# Nanobody design against a Pseudomonas integral membrane protein

Target, an integral membrane protein from Pseudomonas (possibly one domain of it): MPLSVVAPAGAQTLLCSVEIQADAPWCPTAVMLTAGQRYFFRASGHWRDWNELHDVNGAAVPKLAPFKRLIRCKAADAEWFTLIGAIDKDRQSYFAIGDGSRWPAGWVAPASGQLRCFANDVRLLYCNNHGAITLQVWS

Starting nanobody, numbered sequentially along the chain: QVQLVESGGGLVQPGGSLRLSCAASRSTFSNLLVGWYRQAPGKERESVASHSNDDSTYYADSVKGRFTISRDNAKNTVYLQMNSLKPEDTAVYYCTTFDVRRSEVSWGQGTQVTVSS

Predicted structure:
């Protein structure tokens, strides 16, 4: 599904449009975050672990429920294959992006650094992941 | 498929210790995610501990500091060392694995742990 070319309410500038690969534990973006600044996200597409297709919001995977506590981002609103953002590679900075709609008034960066993204998965399972999704970051 | 055999359950007094074992067959153990679940009478099954071979580990808050998950890859065995046992730890304990290369989940039959005063 194509992403909108119209800025989200409250945003003015498209900072990047980038593909985030499902099989990469860290996908860098060209976005250098500034602490205290507000950013907006739109993401769409589907990516896959082995045989199962997920959208960017992710989902429960009943077969893997016993191991859900080992996924990288443990936020209450994060599931398997939820699109996750991070600042640099700081494990304390993880936040759920999904399709961006959970941040309708924007997300305020708590620190400066490079925005990186990944599919929420157990670190050892990335080799079975396929596909990419599209992320736009606005300011 | 990985077959799992649990052992080490039994009756123990409060404050005591038990070590559960779960032996895996027909698998390269280094490619497994492993975990322990438990189910007490009348309660939902809950995760107790999980471990991946990259040393990522999870413990439920109710057991943290008292229980330790470990593995011995040479013996294809995962362990749950349970110390300072309490009556609320009474449950059937299940071993579970996920084989990364085959994308397969396996469960053991369970072993009973009873902590009685």
């Amino acid at each position: 599904m194509p992403l909108s070319v119209v800025a989200p309410a409250g945003a003015q500038t498209l900072l990047c449009s980038v593909e985030i690969q499902a099989d990469a534990p860290w996908c860098p973006t060209a976005v250098m975050l500034t602490a205290g600044q507000r950013y907006f996200f739109r993401a769409s597409g589907h990516w896959r672990d082995w045989n199962e297709l997920h959208d960017v919001n992710g989902a429960a995977v009943p077969k893997l429920a016993p191991f859900k506590r080992l996924i990288r981002c443990k936020a209450a609103d994060a599931e398997w294959f939820t699109l996750i953002g991070a600042i640099d590679k700081d494990r304390q900075s993880y936040f759920a992006i999904g399709d961006g709609s959970r941040w309708p008034a924007g997300w305020v960066a708590p620190a400066s650094g490079q925005l990186r993204c990944f599919a929420n998965d157990v670190r050892l399972l990335y080799c079975n992941n396929h596909g990419a999704i599209t992320l736009q970051v606005w300011s | 498929q990985v077959q799992l055999v649990e052992s080490g359950g039994g009756l123990v007094q409060p404050g005591g210790s038990l070590r559960l074992s779960c032996a895996a067959s027909r698998s390269t153990f280094s490619n497994l995610l492993v975990g322990w679940y438990r189910q007490a009478p009348g309660k939902e099954r809950e995760s107790v501990a999980s471990h991946s071979n990259d040393d990522s580990t999870y413990y439920a808050d109710s057991v943290k500091g008292r229980f330790t998950i470990s593995r011995d890859n040479a013996k294809n065995t995962v362990y749950l060392q349970m110390n300072s046992l309490k009556p609320e730890d009474t449950a059937v304990y299940y071993c579970t694995t996920f084989d990364v290369r085959r994308s397969e989940v396996s469960w053991g039959q369970g072993t009973q742990v009873t902590v009685s005063s």

All structures and effects on binding described here are computational predictions, not measurements.

## CDR2 and the CDR3 contact with target Trp50 and Lys63

The first variant is N53S, in CDR2, where the binder's Asn53 only grazes target Leu124. The modelled interaction is essentially unchanged. Serine stays just as marginal, and the starting design remains the current lead.

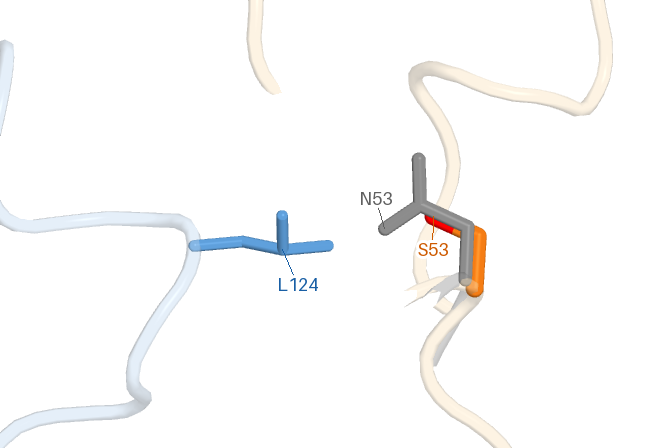
N53S beside target Leu124, with the old side chain gray, the new one orange and target residues blue. In every panel, a dashed line is a polar contact in that particular model; only those that persist from model to model count as bonds in the text.

S103Y replaces a CDR3 serine that rests against target Trp50 and hydrogen-bonds to target Lys63 through both backbone and side chain. The modelled interaction gets stronger, and this becomes the current lead. Tyrosine gives up the side-chain bond, keeps the other contacts and reaches target Glu52 and Leu64. Its broad ring probably covers surface that serine leaves open.

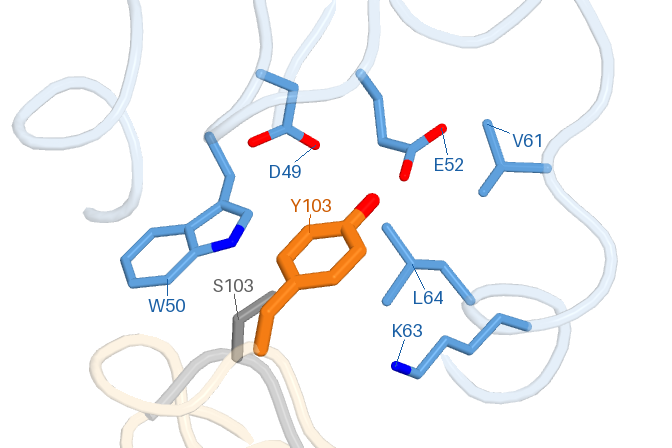
S103Y with target Trp50, Glu52, Lys63 and Leu64.

Y58F + Y103A trims two binder tyrosines: Tyr58 in CDR2, which lies against target Arg69 and hydrogen-bonds to it, and the new Tyr103. The result is a weaker modelled interaction. Phenylalanine still touches Arg69 but lacks the bonding hydroxyl, while alanine retains only Trp50. Either loss could be responsible.

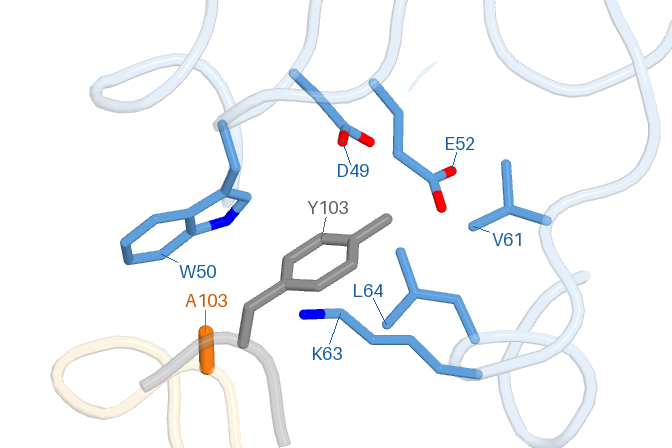
Y103A with target Trp50, Glu52, Lys63 and Leu64.

T97W + E104D changes CDR3 residues that just brush target Phe67 and Lys63, respectively. The modelled interaction weakens. Both replacements remain peripheral, but binder Thr96 loses target Phe67, and binder Val100 loses target Leu125 and its backbone hydrogen bond to target Asn128. The pair may shift the loop.

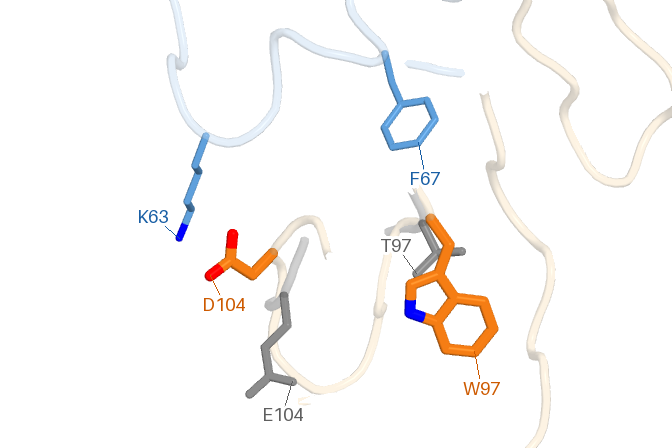
T97W + E104D with target Lys63 and Phe67.

## The hydrophobic surface around target Phe67 and Leu125

L33I + Y103F alters the CDR1 leucine that meets target Phe67, Val122 and Leu125, along with the tyrosine beside Trp50 and Lys63. Conservative as both mutations look, the modelled interaction becomes much weaker. No reliable binding arrangement emerges, so contacts cannot distinguish the effect of altered branching from that of the missing hydroxyl.

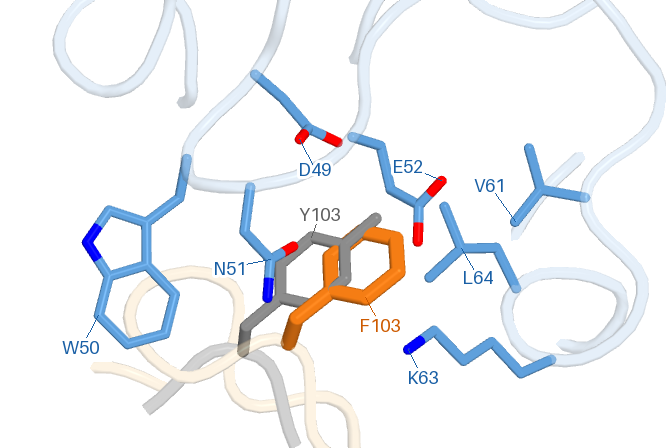
Y103F with target Trp50, Glu52, Lys63 and Leu64.

V100I + Y103A again removes the binder's ring at 103, and enlarges the CDR3 valine that touches target Leu125 and bonds to Asn128. The modelled interaction is far weaker, with no dependable placement of the nanobody. The drop exceeds that of the earlier Y103A pairing, hinting that position 100 has little spare room, though V100I is never tested alone.

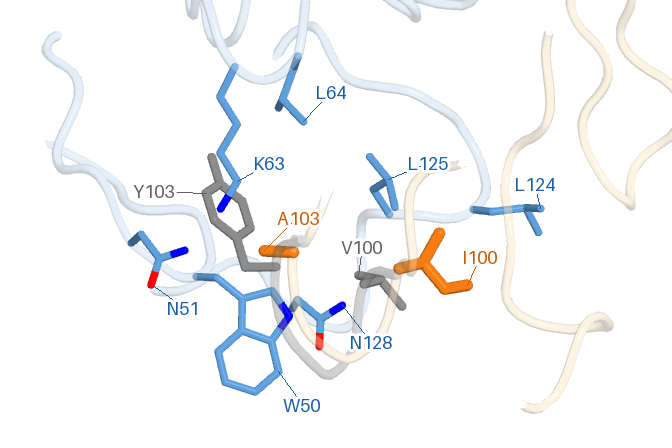
V100I + Y103A with target Trp50, Lys63, Leu125 and Asn128.

Y58R + V100Q replaces the binder's partners for target Arg69 and Leu125. Here too the modelled interaction weakens sharply, and the complex is uncertain. Arginine would bring positive charge near Arg69, and glutamine a polar amide to a hydrophobic surface. Both are plausible penalties.

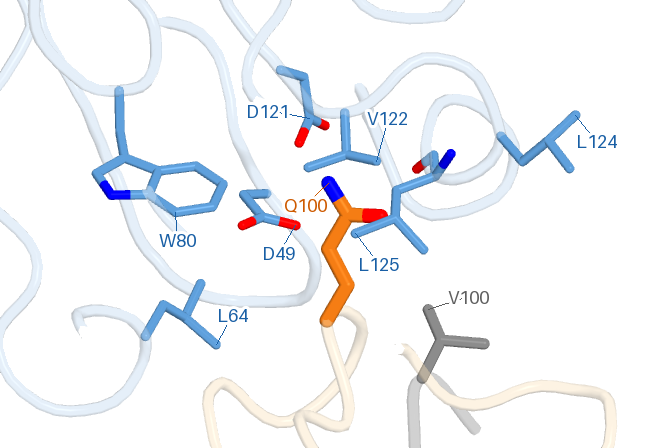
V100Q laid onto the current lead's pose, with target Leu64, Val122, Leu124 and Leu125.

## CDR2 along target Arg69, Arg123 and Leu124

N53P + Y58Q changes the asparagine skimming target Leu124 and the tyrosine bonded to target Arg69. The modelled interaction comes out weaker. Proline sits more firmly against Leu124, and glutamine touches target Arg69, Leu70 and Lys74, but without the hydrogen bond. Binder Asp54 also loses target Arg123, and binder Tyr103 loses target Leu64. The added contacts apparently fail to compensate.

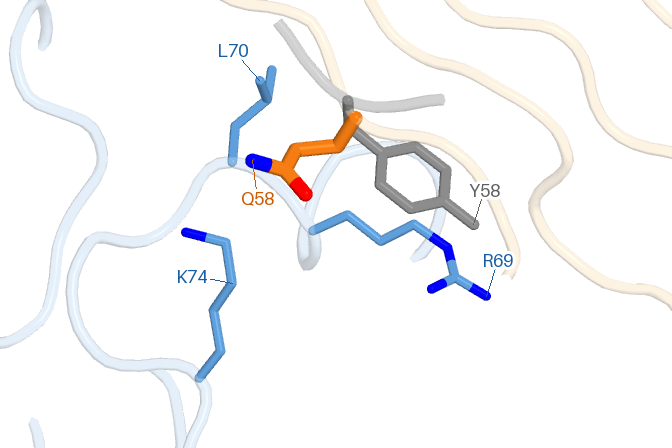
Y58Q with target Arg69, Leu70 and Lys74.

In D54M + Y58L, hydrophobic residues replace binder Asp54, which contacts target Arg123 and Leu124, and Tyr58, the partner of Arg69. This also weakens the modelled interaction. Methionine keeps only Leu124. Leucine touches Arg69 and Leu70 but cannot hydrogen-bond through its side chain, although binder Tyr59 gains a backbone bond to Arg69. Every variant lacking Tyr58 has fared worse, suggesting that its ring and hydroxyl suit this site, but each carries a second mutation.

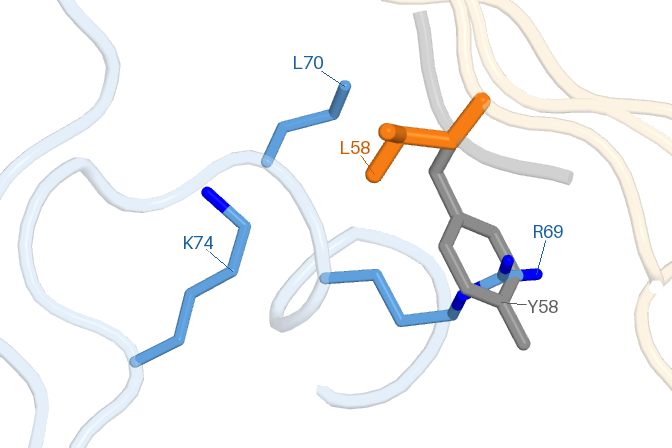
Y58L with target Arg69, Leu70 and Lys74.

## The margins and center of the interface

N53P + R101P puts prolines at two light contacts: binder Asn53 near target Leu124, and CDR3 Arg101 near target Trp50 and Asn128. The modelled interaction is much weaker, and the nanobody has no trustworthy position. Since N53P still allows a defined complex in its earlier pairing, suspicion falls on Pro101, which could distort the backbone next to binder Val100.

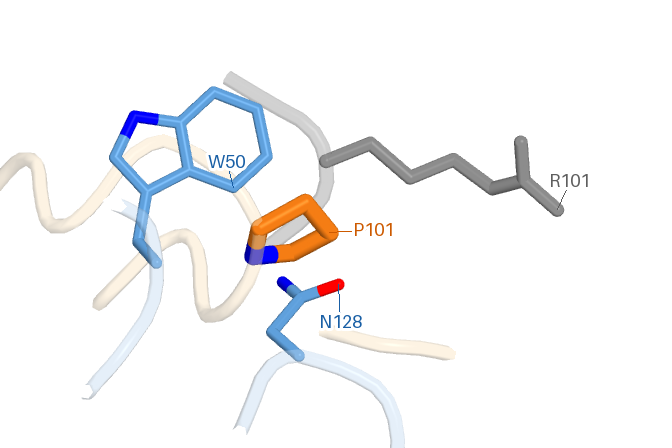
R101P laid onto the current lead's pose, with target Trp50 and Asn128.

L32F + L33K changes CDR1's Leu32, which has no consistent target contact, and Leu33, which lies against target Phe67, Val122 and Leu125. A far weaker modelled interaction follows, without a credible docked structure. Burying lysine's charge among hydrophobic residues is a likely cost, though Phe32 may contribute.

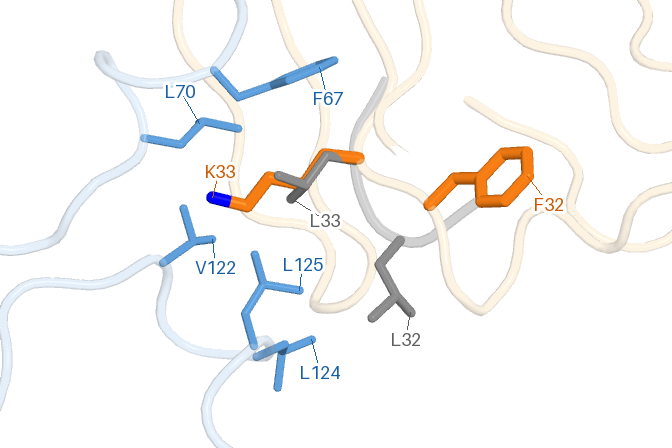
L32F + L33K laid onto the current lead's pose, with target Phe67, Val122 and Leu125.

D54I + V105E replaces the aspartate beside target Arg123 and Leu124, and the CDR3 valine against target Lys63 and Phe67. The modelled interaction holds about level, and the current lead stays. Isoleucine makes no lasting contact, while glutamate only skirts target Pro62, Lys63 and Pro66, forming no salt bridge. Gains and losses elsewhere may cancel, and neither original side chain appears essential.

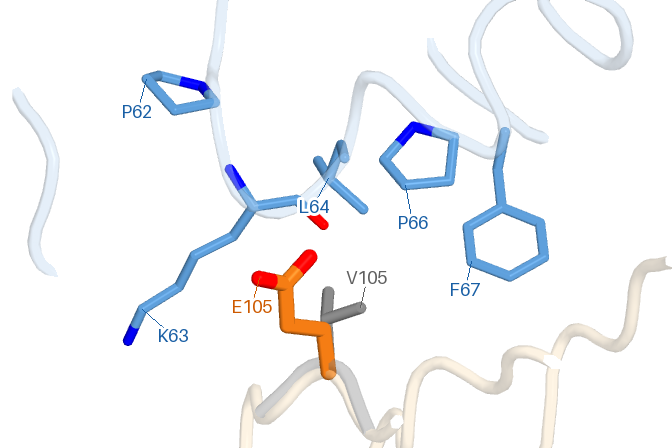
V105E with target Pro62, Lys63, Pro66 and Phe67.

F98I shrinks the CDR3 phenylalanine that spans target Leu64, Phe67 and Leu125. The modelled interaction gets weaker, and the binding arrangement becomes uncertain. This single mutation suggests that hydrophobicity alone is insufficient here: the ring's reach and flat shape probably matter.

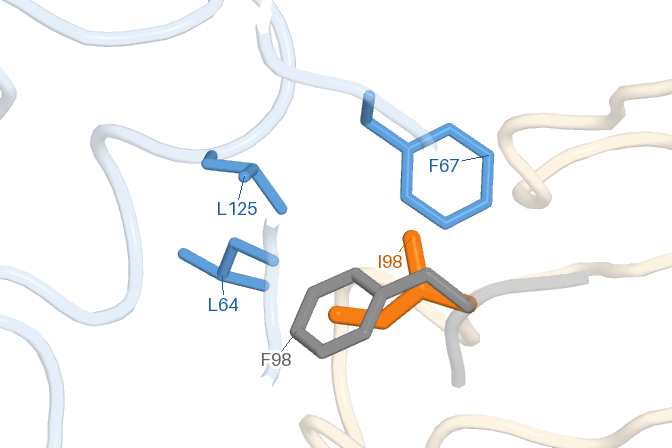
F98I with target Leu64, Phe67 and Leu125.

S52A removes the hydroxyl from a CDR2 serine in glancing contact with target Leu70 and Val122. There is little change in the modelled interaction, and the mutation is not kept. Alanine lightly touches target Leu70 and Leu124, and binder Asp54 loses Leu124. The hydroxyl seems dispensable.

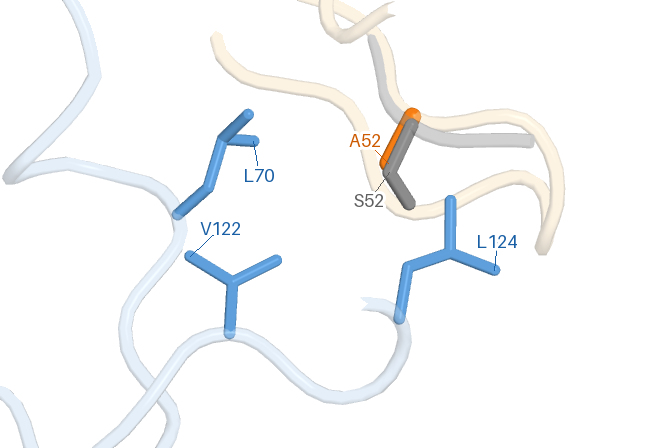
S52A with target Leu70, Val122 and Leu124.

S56D + V105L changes a CDR2 serine that scarcely reaches target Leu70, and the valine against target Lys63 and Phe67. The modelled interaction gets much stronger, making this the current lead. Binder Asp56 forms a salt bridge with target Arg123, and binder Leu105 rests against Lys63 and Pro66. Binder Leu33 and Val100 gain target Leu124, and binder Phe98 gains Lys63, while binder Asp54 loses Leu124 and Tyr103 loses Leu64. Those three gains also appear with D54I + V105E, so the salt bridge or leucine's fit is the likelier explanation. Neither mutation is tested alone.

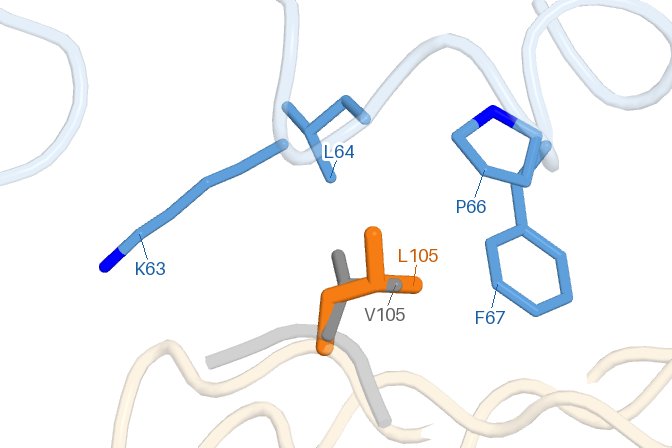
V105L with target Lys63, Leu64, Pro66 and Phe67.

## The whole interface

The best design carries S56D + S103Y + V105L: QVQLVESGGGLVQPGGSLRLSCAASRSTFSNLLVGWYRQAPGKERESVASHSNDDDTYYADSVKGRFTISRDNAKNTVYLQMNSLKPEDTAVYYCTTFDVRRYELSWGQGTQVTVSS

Its modelled interaction is much stronger than the starting nanobody's, and the interface is confidently predicted.

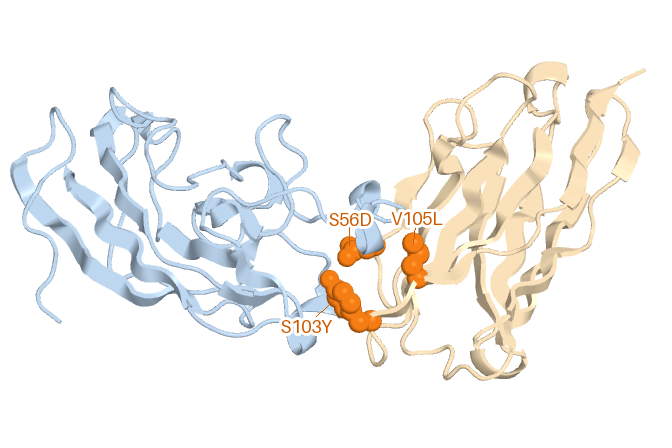
The final complex, target pale blue and binder pale orange, with side chains that differ from the start as orange spheres.

The predictions favor a closely fitted hydrophobic center, with binder Leu33, Phe98 and Val100 covering target Leu64, Phe67, Val122, Leu124 and Leu125, and the Val100 backbone bonding to target Asn128. Beside it, they favor tyrosine at binder position 103, which in the final model lies against target Trp50 and Lys63 and hydrogen-bonds to target Asp49. Binder Leu105 joins the unvaried framework residues Tyr37 and Trp107 around target Pro66. The target's arginines appear best served by polar partners: binder Tyr58 for Arg69 and Asp56 for Arg123.

Binder positions 52 to 54 look more tolerant. The predictions disfavor losing the ring at 98 and, on the less certain evidence of paired mutations, replacing either tyrosine at 58 or 103, changing shape or polarity at 33 or 100, and introducing proline at 101 or T97W + E104D into CDR3.